# Substitutions in a minibinder against a DUF3006 domain-containing protein

The target was a DUF3006 domain-containing protein, or possibly one domain of it. The site combined strands and loops bearing charged and aliphatic side chains with a helical stretch near the C terminus.

Target sequence: MKKIKGIIDRFEEGFAVVEIEGKTKDYPKGIFPREIQIGDVVYITGDKVEIDRRETKKLAKEIEDLMNEVWED

Starting sequence of the 78-residue minibinder: SKRLIIEEAVKKLSKAKNFTELIPEFTEFRKSHVKEARKRGMSKKEKKELREIFPEVMEEVMRKRGGSMGKFSPLLKQ

On the target, the strands presented Asp9, Arg10 and Glu19, while the helical stretch offered hydrophobic Ile63, Met67, Val70 and Trp71 ahead of an acidic tail. All structures and outcomes here came from a structure prediction model, and none was checked by experiment.

## Candidate 1: Phe19Leu

Binder Phe19, in helix 2, lay against target Ile7, Ile38, Gly39 and Ile63, its backbone hydrogen-bonded to Asp9 and Glu19. The model indicated that Phe19Leu weakened the interface. Leucine kept only the Asp9 bond and the Ile38 contact, probably being too small to span this hydrophobic patch.

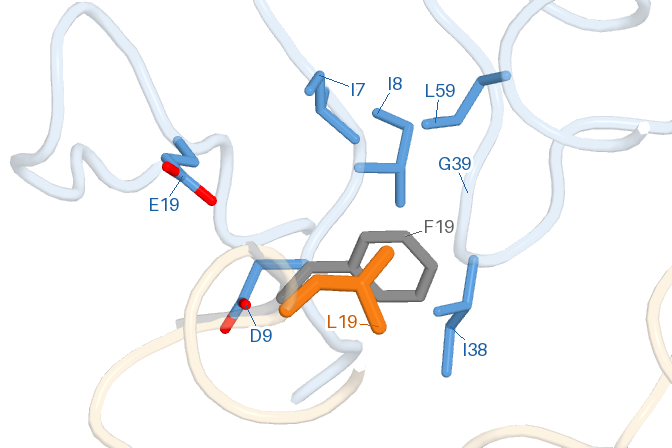
Phe19Leu near target Ile7, Asp9, Glu19 and Ile38, with the old side chain gray, the new one orange and target residues blue. In every panel, a dashed line is a polar contact in that particular model; only those that persist from model to model count as bonds in the text.

## Candidate 2: Arg65Ile

Binder Arg65, in helix 3, formed a salt bridge with target Asp9, hydrogen-bonded to the backbones of Asp9 and Phe11, and rested against Arg10 despite their like charges. The Arg65Ile variant was predicted to lose much of its affinity. The binder could not be placed reliably, plausibly because isoleucine cannot supply arginine's polar side-chain interactions.

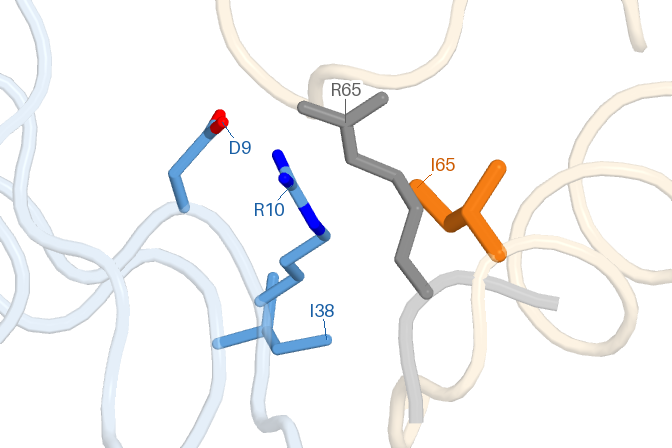
Arg65Ile beside target Asp9, Arg10 and Ile38.

## Candidate 3: Phe19Tyr and Lys47Leu

Binder Phe19 occupied the patch around target Ile7 and Ile38, while Lys47, in binder helix 3, leaned on target Trp71. Predicted binding after Phe19Tyr and Lys47Leu was sharply reduced. No dependable arrangement emerged. Burying a tyrosine hydroxyl may have been costly, but neither substitution was tested alone.

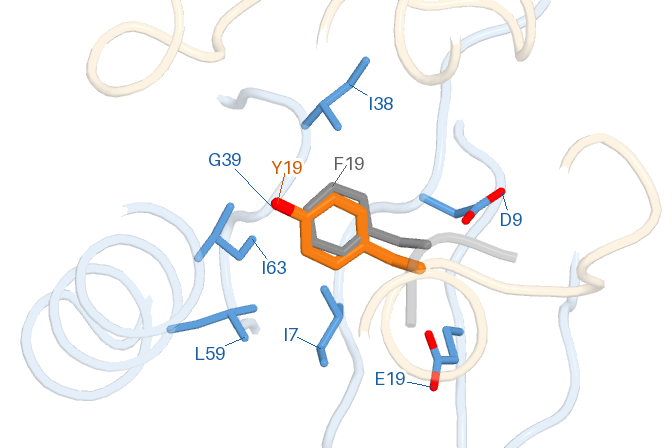
Phe19Tyr among target Ile7, Ile38, Gly39 and Ile63.

## Candidate 4: Arg38Tyr

Binder Arg38, in helix 2, lay against target Asp73 and formed a salt bridge with it. In the model, Arg38Tyr weakened the interface. Tyrosine found no lasting contact, suggesting that the acidic tail preferred a flexible, positive partner.

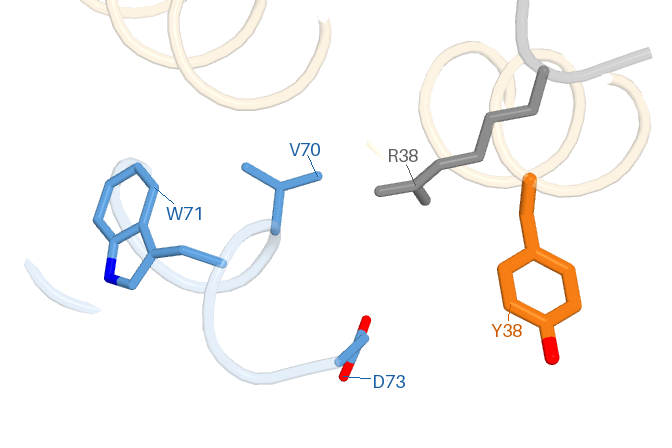
Arg38Tyr near target Val70, Trp71 and Asp73.

## Candidate 5: Arg30Met and Arg38Lys

In binder helix 2, Arg30 covered target Met67 and Val70 and hydrogen-bonded to the Met67 backbone, while Arg38 paired with target Asp73. The variant with Arg30Met and Arg38Lys was predicted to gain affinity, and it replaced the starting design as the running best.

Methionine kept both nonpolar contacts and lysine bonded to the target's Trp71 backbone, although binder Lys31 lost its salt bridge to target Glu69. Methionine may have suited the greasy surface better, but the credit could not be divided.

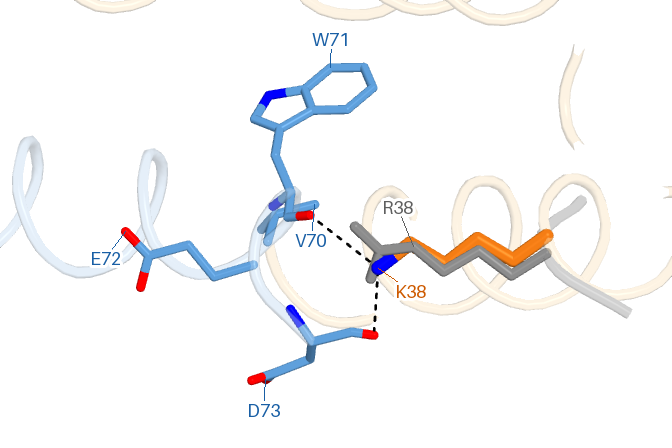
Arg38Lys beside target Trp71, Glu72 and Asp73.

## Candidate 6: Thr27Val

Binder Thr27, in helix 2, only grazed target Leu66 and Val70. Computed binding after Thr27Val improved, and the substitution was carried forward. The contacts remained marginal and did not explain the gain; perhaps a methyl suited these nonpolar neighbors better than a hydroxyl.

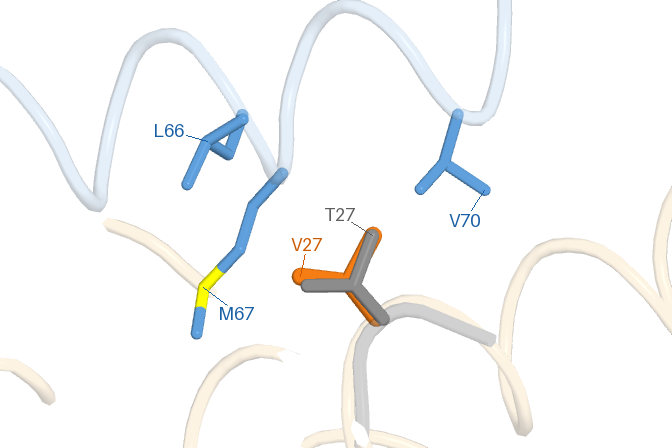
Thr27Val near target Leu66, Met67 and Val70.

## Candidate 7: Phe54Gln

Binder Phe54, in helix 3, rested against target Trp71. The model had Phe54Gln weakening the interface. Glutamine still touched Trp71 and added a hydrogen bond to it, but binder Met30, Val34 and Lys38 each lost a target contact. The polar bond apparently could not replace aromatic packing.

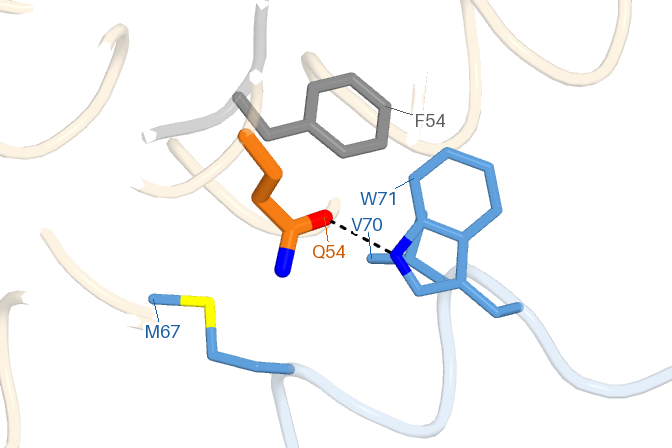
Phe54Gln beside target Met67, Val70 and Trp71.

## Candidate 8: Phe54Val

Phe54Val replaced the same binder ring, the partner of target Trp71, with a small branched side chain. This variant was expected to lose affinity. Valine touched target Met67 instead, and binder Phe19 lost target Ile7 and Glu19. Valine was probably too short to stand in for the ring.

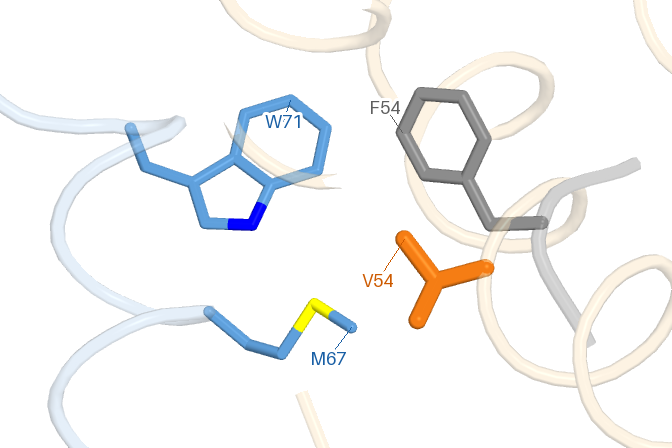
Phe54Val with target Met67 and Trp71.

## Candidate 9: Arg51Val and Phe54Leu

Arg51 and Phe54, in binder helix 3, both pressed against target Trp71. Modelled binding after Arg51Val and Phe54Leu fell steeply. Both replacements still reached Trp71, but binder Phe19 lost target Ile7 and Glu19, and binder Met30 lost target Met67. That last loss accompanied every Phe54 replacement, suggesting that the ring helped seat the helices, though Arg51Val may also have contributed.

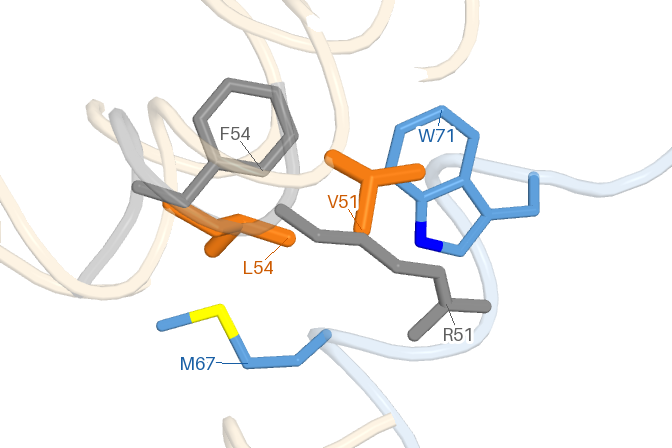
Arg51Val and Phe54Leu near target Met67 and Trp71.

## Candidate 10: Ile23Arg

Binder Ile23, in helix 2, sat against target Ile63. According to the model, Ile23Arg greatly weakened the interface. Arginine reached target Leu59 and formed a salt bridge with Glu62, but the binder shifted, breaking hydrogen bonds to target Glu19 and Gly22. Accommodating a long, charged side chain seemingly cost more than the salt bridge returned.

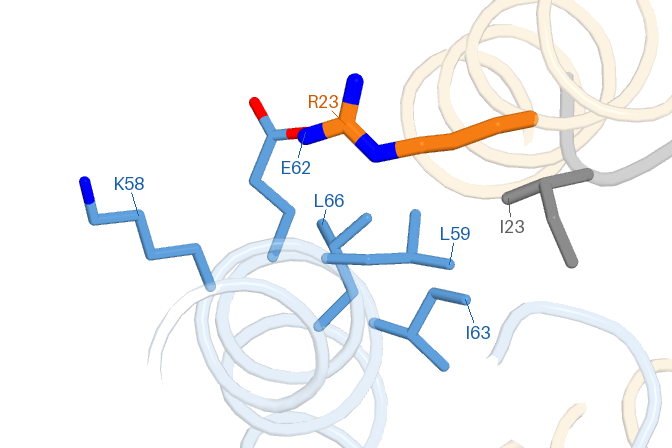
Ile23Arg among target Leu59, Glu62 and Ile63.

## Candidate 11: Pro24Val

Binder Pro24, in helix 2, had no persistent contact with the target. The Pro24Val variant was predicted to gain affinity and became the running best. Valine made no lasting contact either; nearby, binder Phe19 gained packing against target Asp9, and binder Thr20 lost packing against target Glu19. The benefit was presumably indirect, perhaps through a more regular helix.

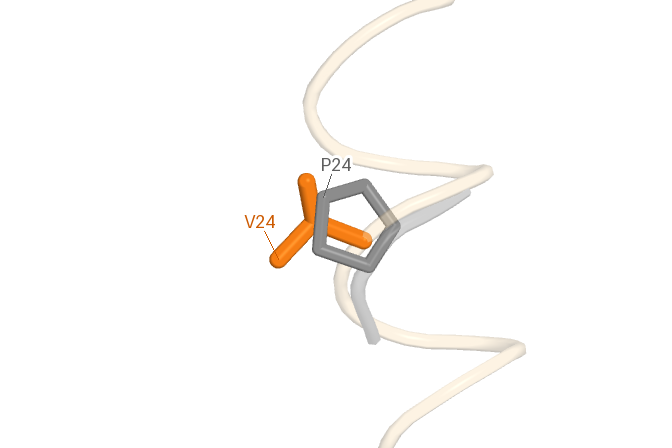
Pro24Val, with no target residue close enough to draw.

## Candidate 12: Arg51Val and Arg65Asn

Binder Arg51 touched target Trp71, and binder Arg65 engaged target Asp9, Arg10 and Phe11. Predicted binding after Arg51Val and Arg65Asn was greatly reduced. The model found no convincing placement. Losing the Asp9 salt bridge would fit the Arg65Ile result, but Arg51Val had also appeared in an earlier steep decline.

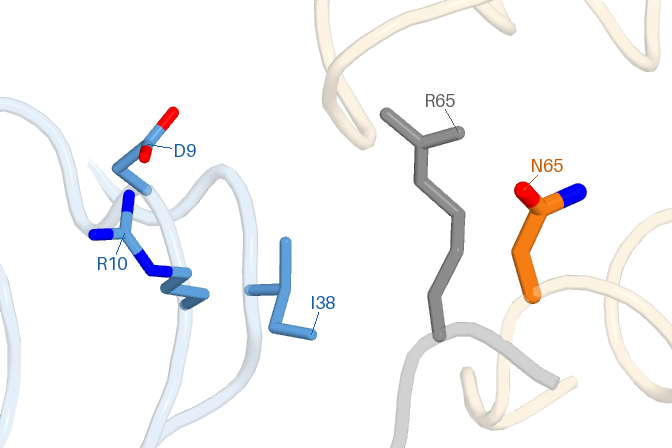
Arg65Asn near target Asp9, Arg10 and Ile38.

## Candidate 13: Lys38Arg and Lys47Glu

Binder Lys38 now bonded to the backbones of target Trp71 and Glu72 and paired with Asp73, while binder Lys47 lay on Trp71. In the model, Lys38Arg with Lys47Glu left the interface about as strong, and neither was kept. Arginine preserved lysine's interactions, and both new residues packed against Trp71, suggesting that the charge at binder position 47 mattered little.

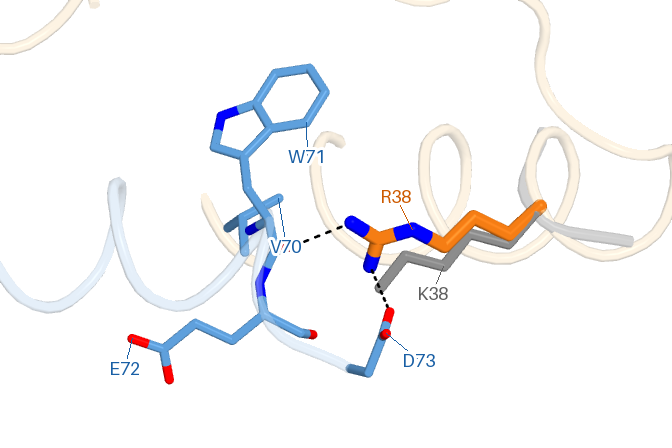
Lys38Arg beside target Trp71, Glu72 and Asp73.

## Candidate 14: Ile23Val

Ile23Val trimmed one carbon from the binder side chain facing target Ile63. The variant was expected to gain affinity and was carried forward. Valine kept that contact. Binder Lys71 traded hydrogen bonds to target Gln37 and Ile38 for packing against Gly39 and Ala60, and binder Phe72 reached target Met67. The smaller side chain may have let these residues settle closer.

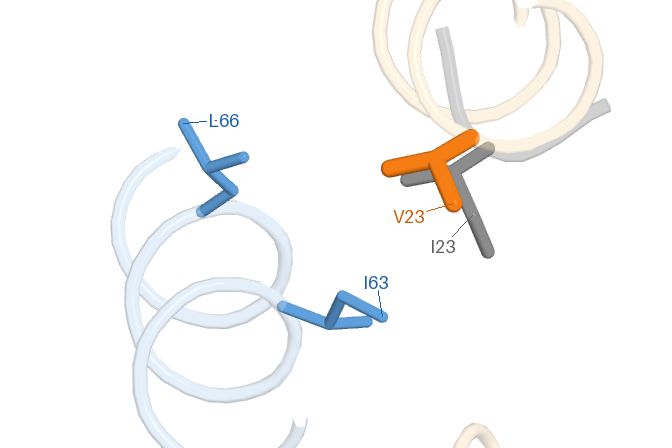
Ile23Val near target Ile63 and Leu66.

## Candidate 15: Val34Ile

Binder Val34, in helix 2, nestled against target Val70 and Trp71. Computed binding after Val34Ile dropped sharply. Isoleucine retained both partners, but the packing just gained by binder Lys71 and Phe72 disappeared as they took up other contacts. Extra bulk in a snug space may have disturbed the fit farther away.

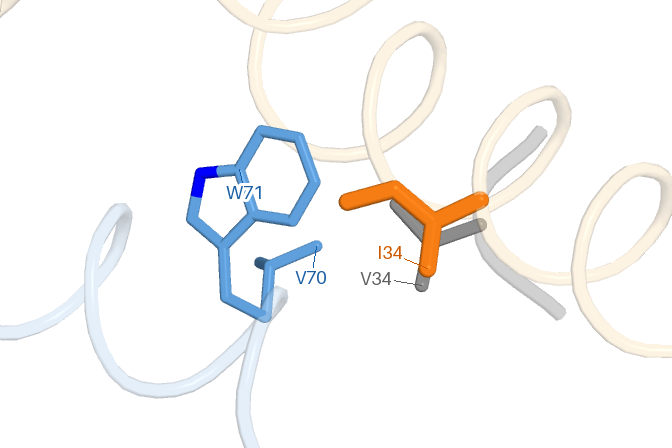
Val34Ile beside target Val70 and Trp71.

## Candidate 16: Pro74Leu

Binder Pro74, in helix 4, lay against target Glu64 and Met67. The model indicated that Pro74Leu weakened the interface. Leucine held neither contact, and binder Phe72 also lost target Met67. Proline's compact ring probably helped position this segment.

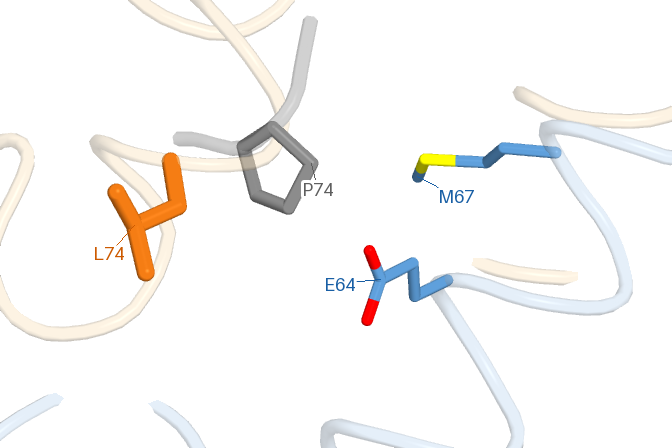
Pro74Leu near target Glu64 and Met67.

## Candidate 17: Pro74Glu

Pro74Glu put an acid where the binder's proline met target Glu64 and Met67. This variant was predicted to lose affinity. Glutamate made no stable contact, and binder Phe72 and Leu75 both lost target Met67. Repulsion from Glu64 was possible, but the leucine result pointed to the missing proline as the shared cause.

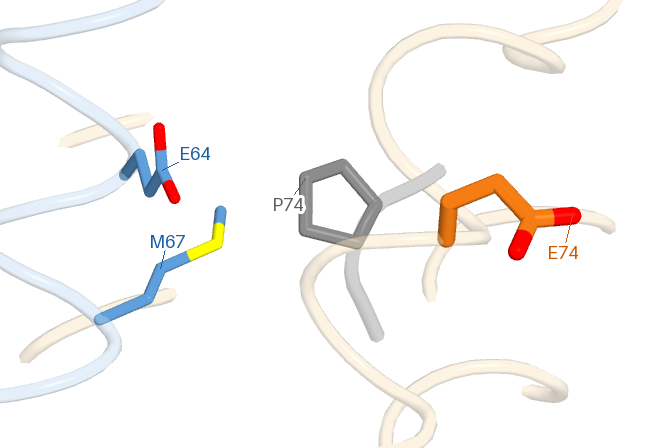
Pro74Glu near target Glu64 and Met67.

## What the predictions favor

Candidate 14 was the overall best, carrying Ile23Val, Pro24Val, Thr27Val, Arg30Met and Arg38Lys. Its predicted binding was far better than that of the starting design, and its interface was modelled with confidence.

Final sequence: SKRLIIEEAVKKLSKAKNFTELVVEFVEFMKSHVKEAKKRGMSKKEKKELREIFPEVMEEVMRKRGGSMGKFSPLLKQ

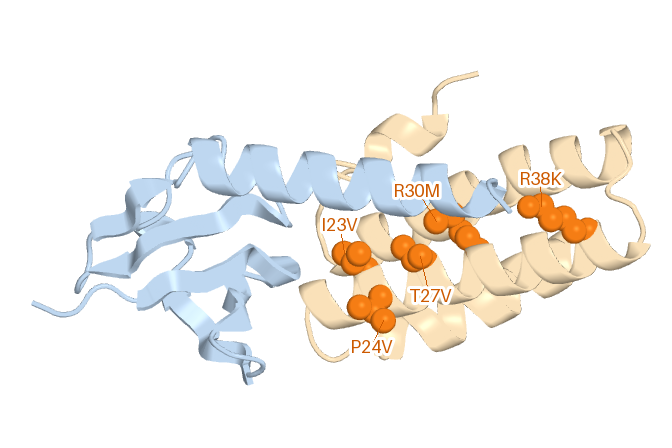
The final complex, with the target pale blue, the binder pale orange and side chains that differ from the start as orange spheres.

At the target's strands, the predictions favored two binder anchors: Phe19 filling the patch around target Ile7 and Ile38, and Arg65 pairing with target Asp9. Along the target's helix, they favored closely sized nonpolar binder residues: valine at 23, 27 and 34, phenylalanine at 54 against target Trp71, and proline at 74 against target Met67. Binder Met30 fitted this pattern but was never isolated. The acidic tail appeared to suit lysine or arginine at binder position 38, and valine was preferred to proline at 24, just off the interface.

The predictions argued against replacing either anchor, putting a long charged side chain at binder position 23, enlarging Val34, or removing the rings at 54 and 74. A new hydrogen bond or salt bridge did not compensate when the surrounding fit was disturbed.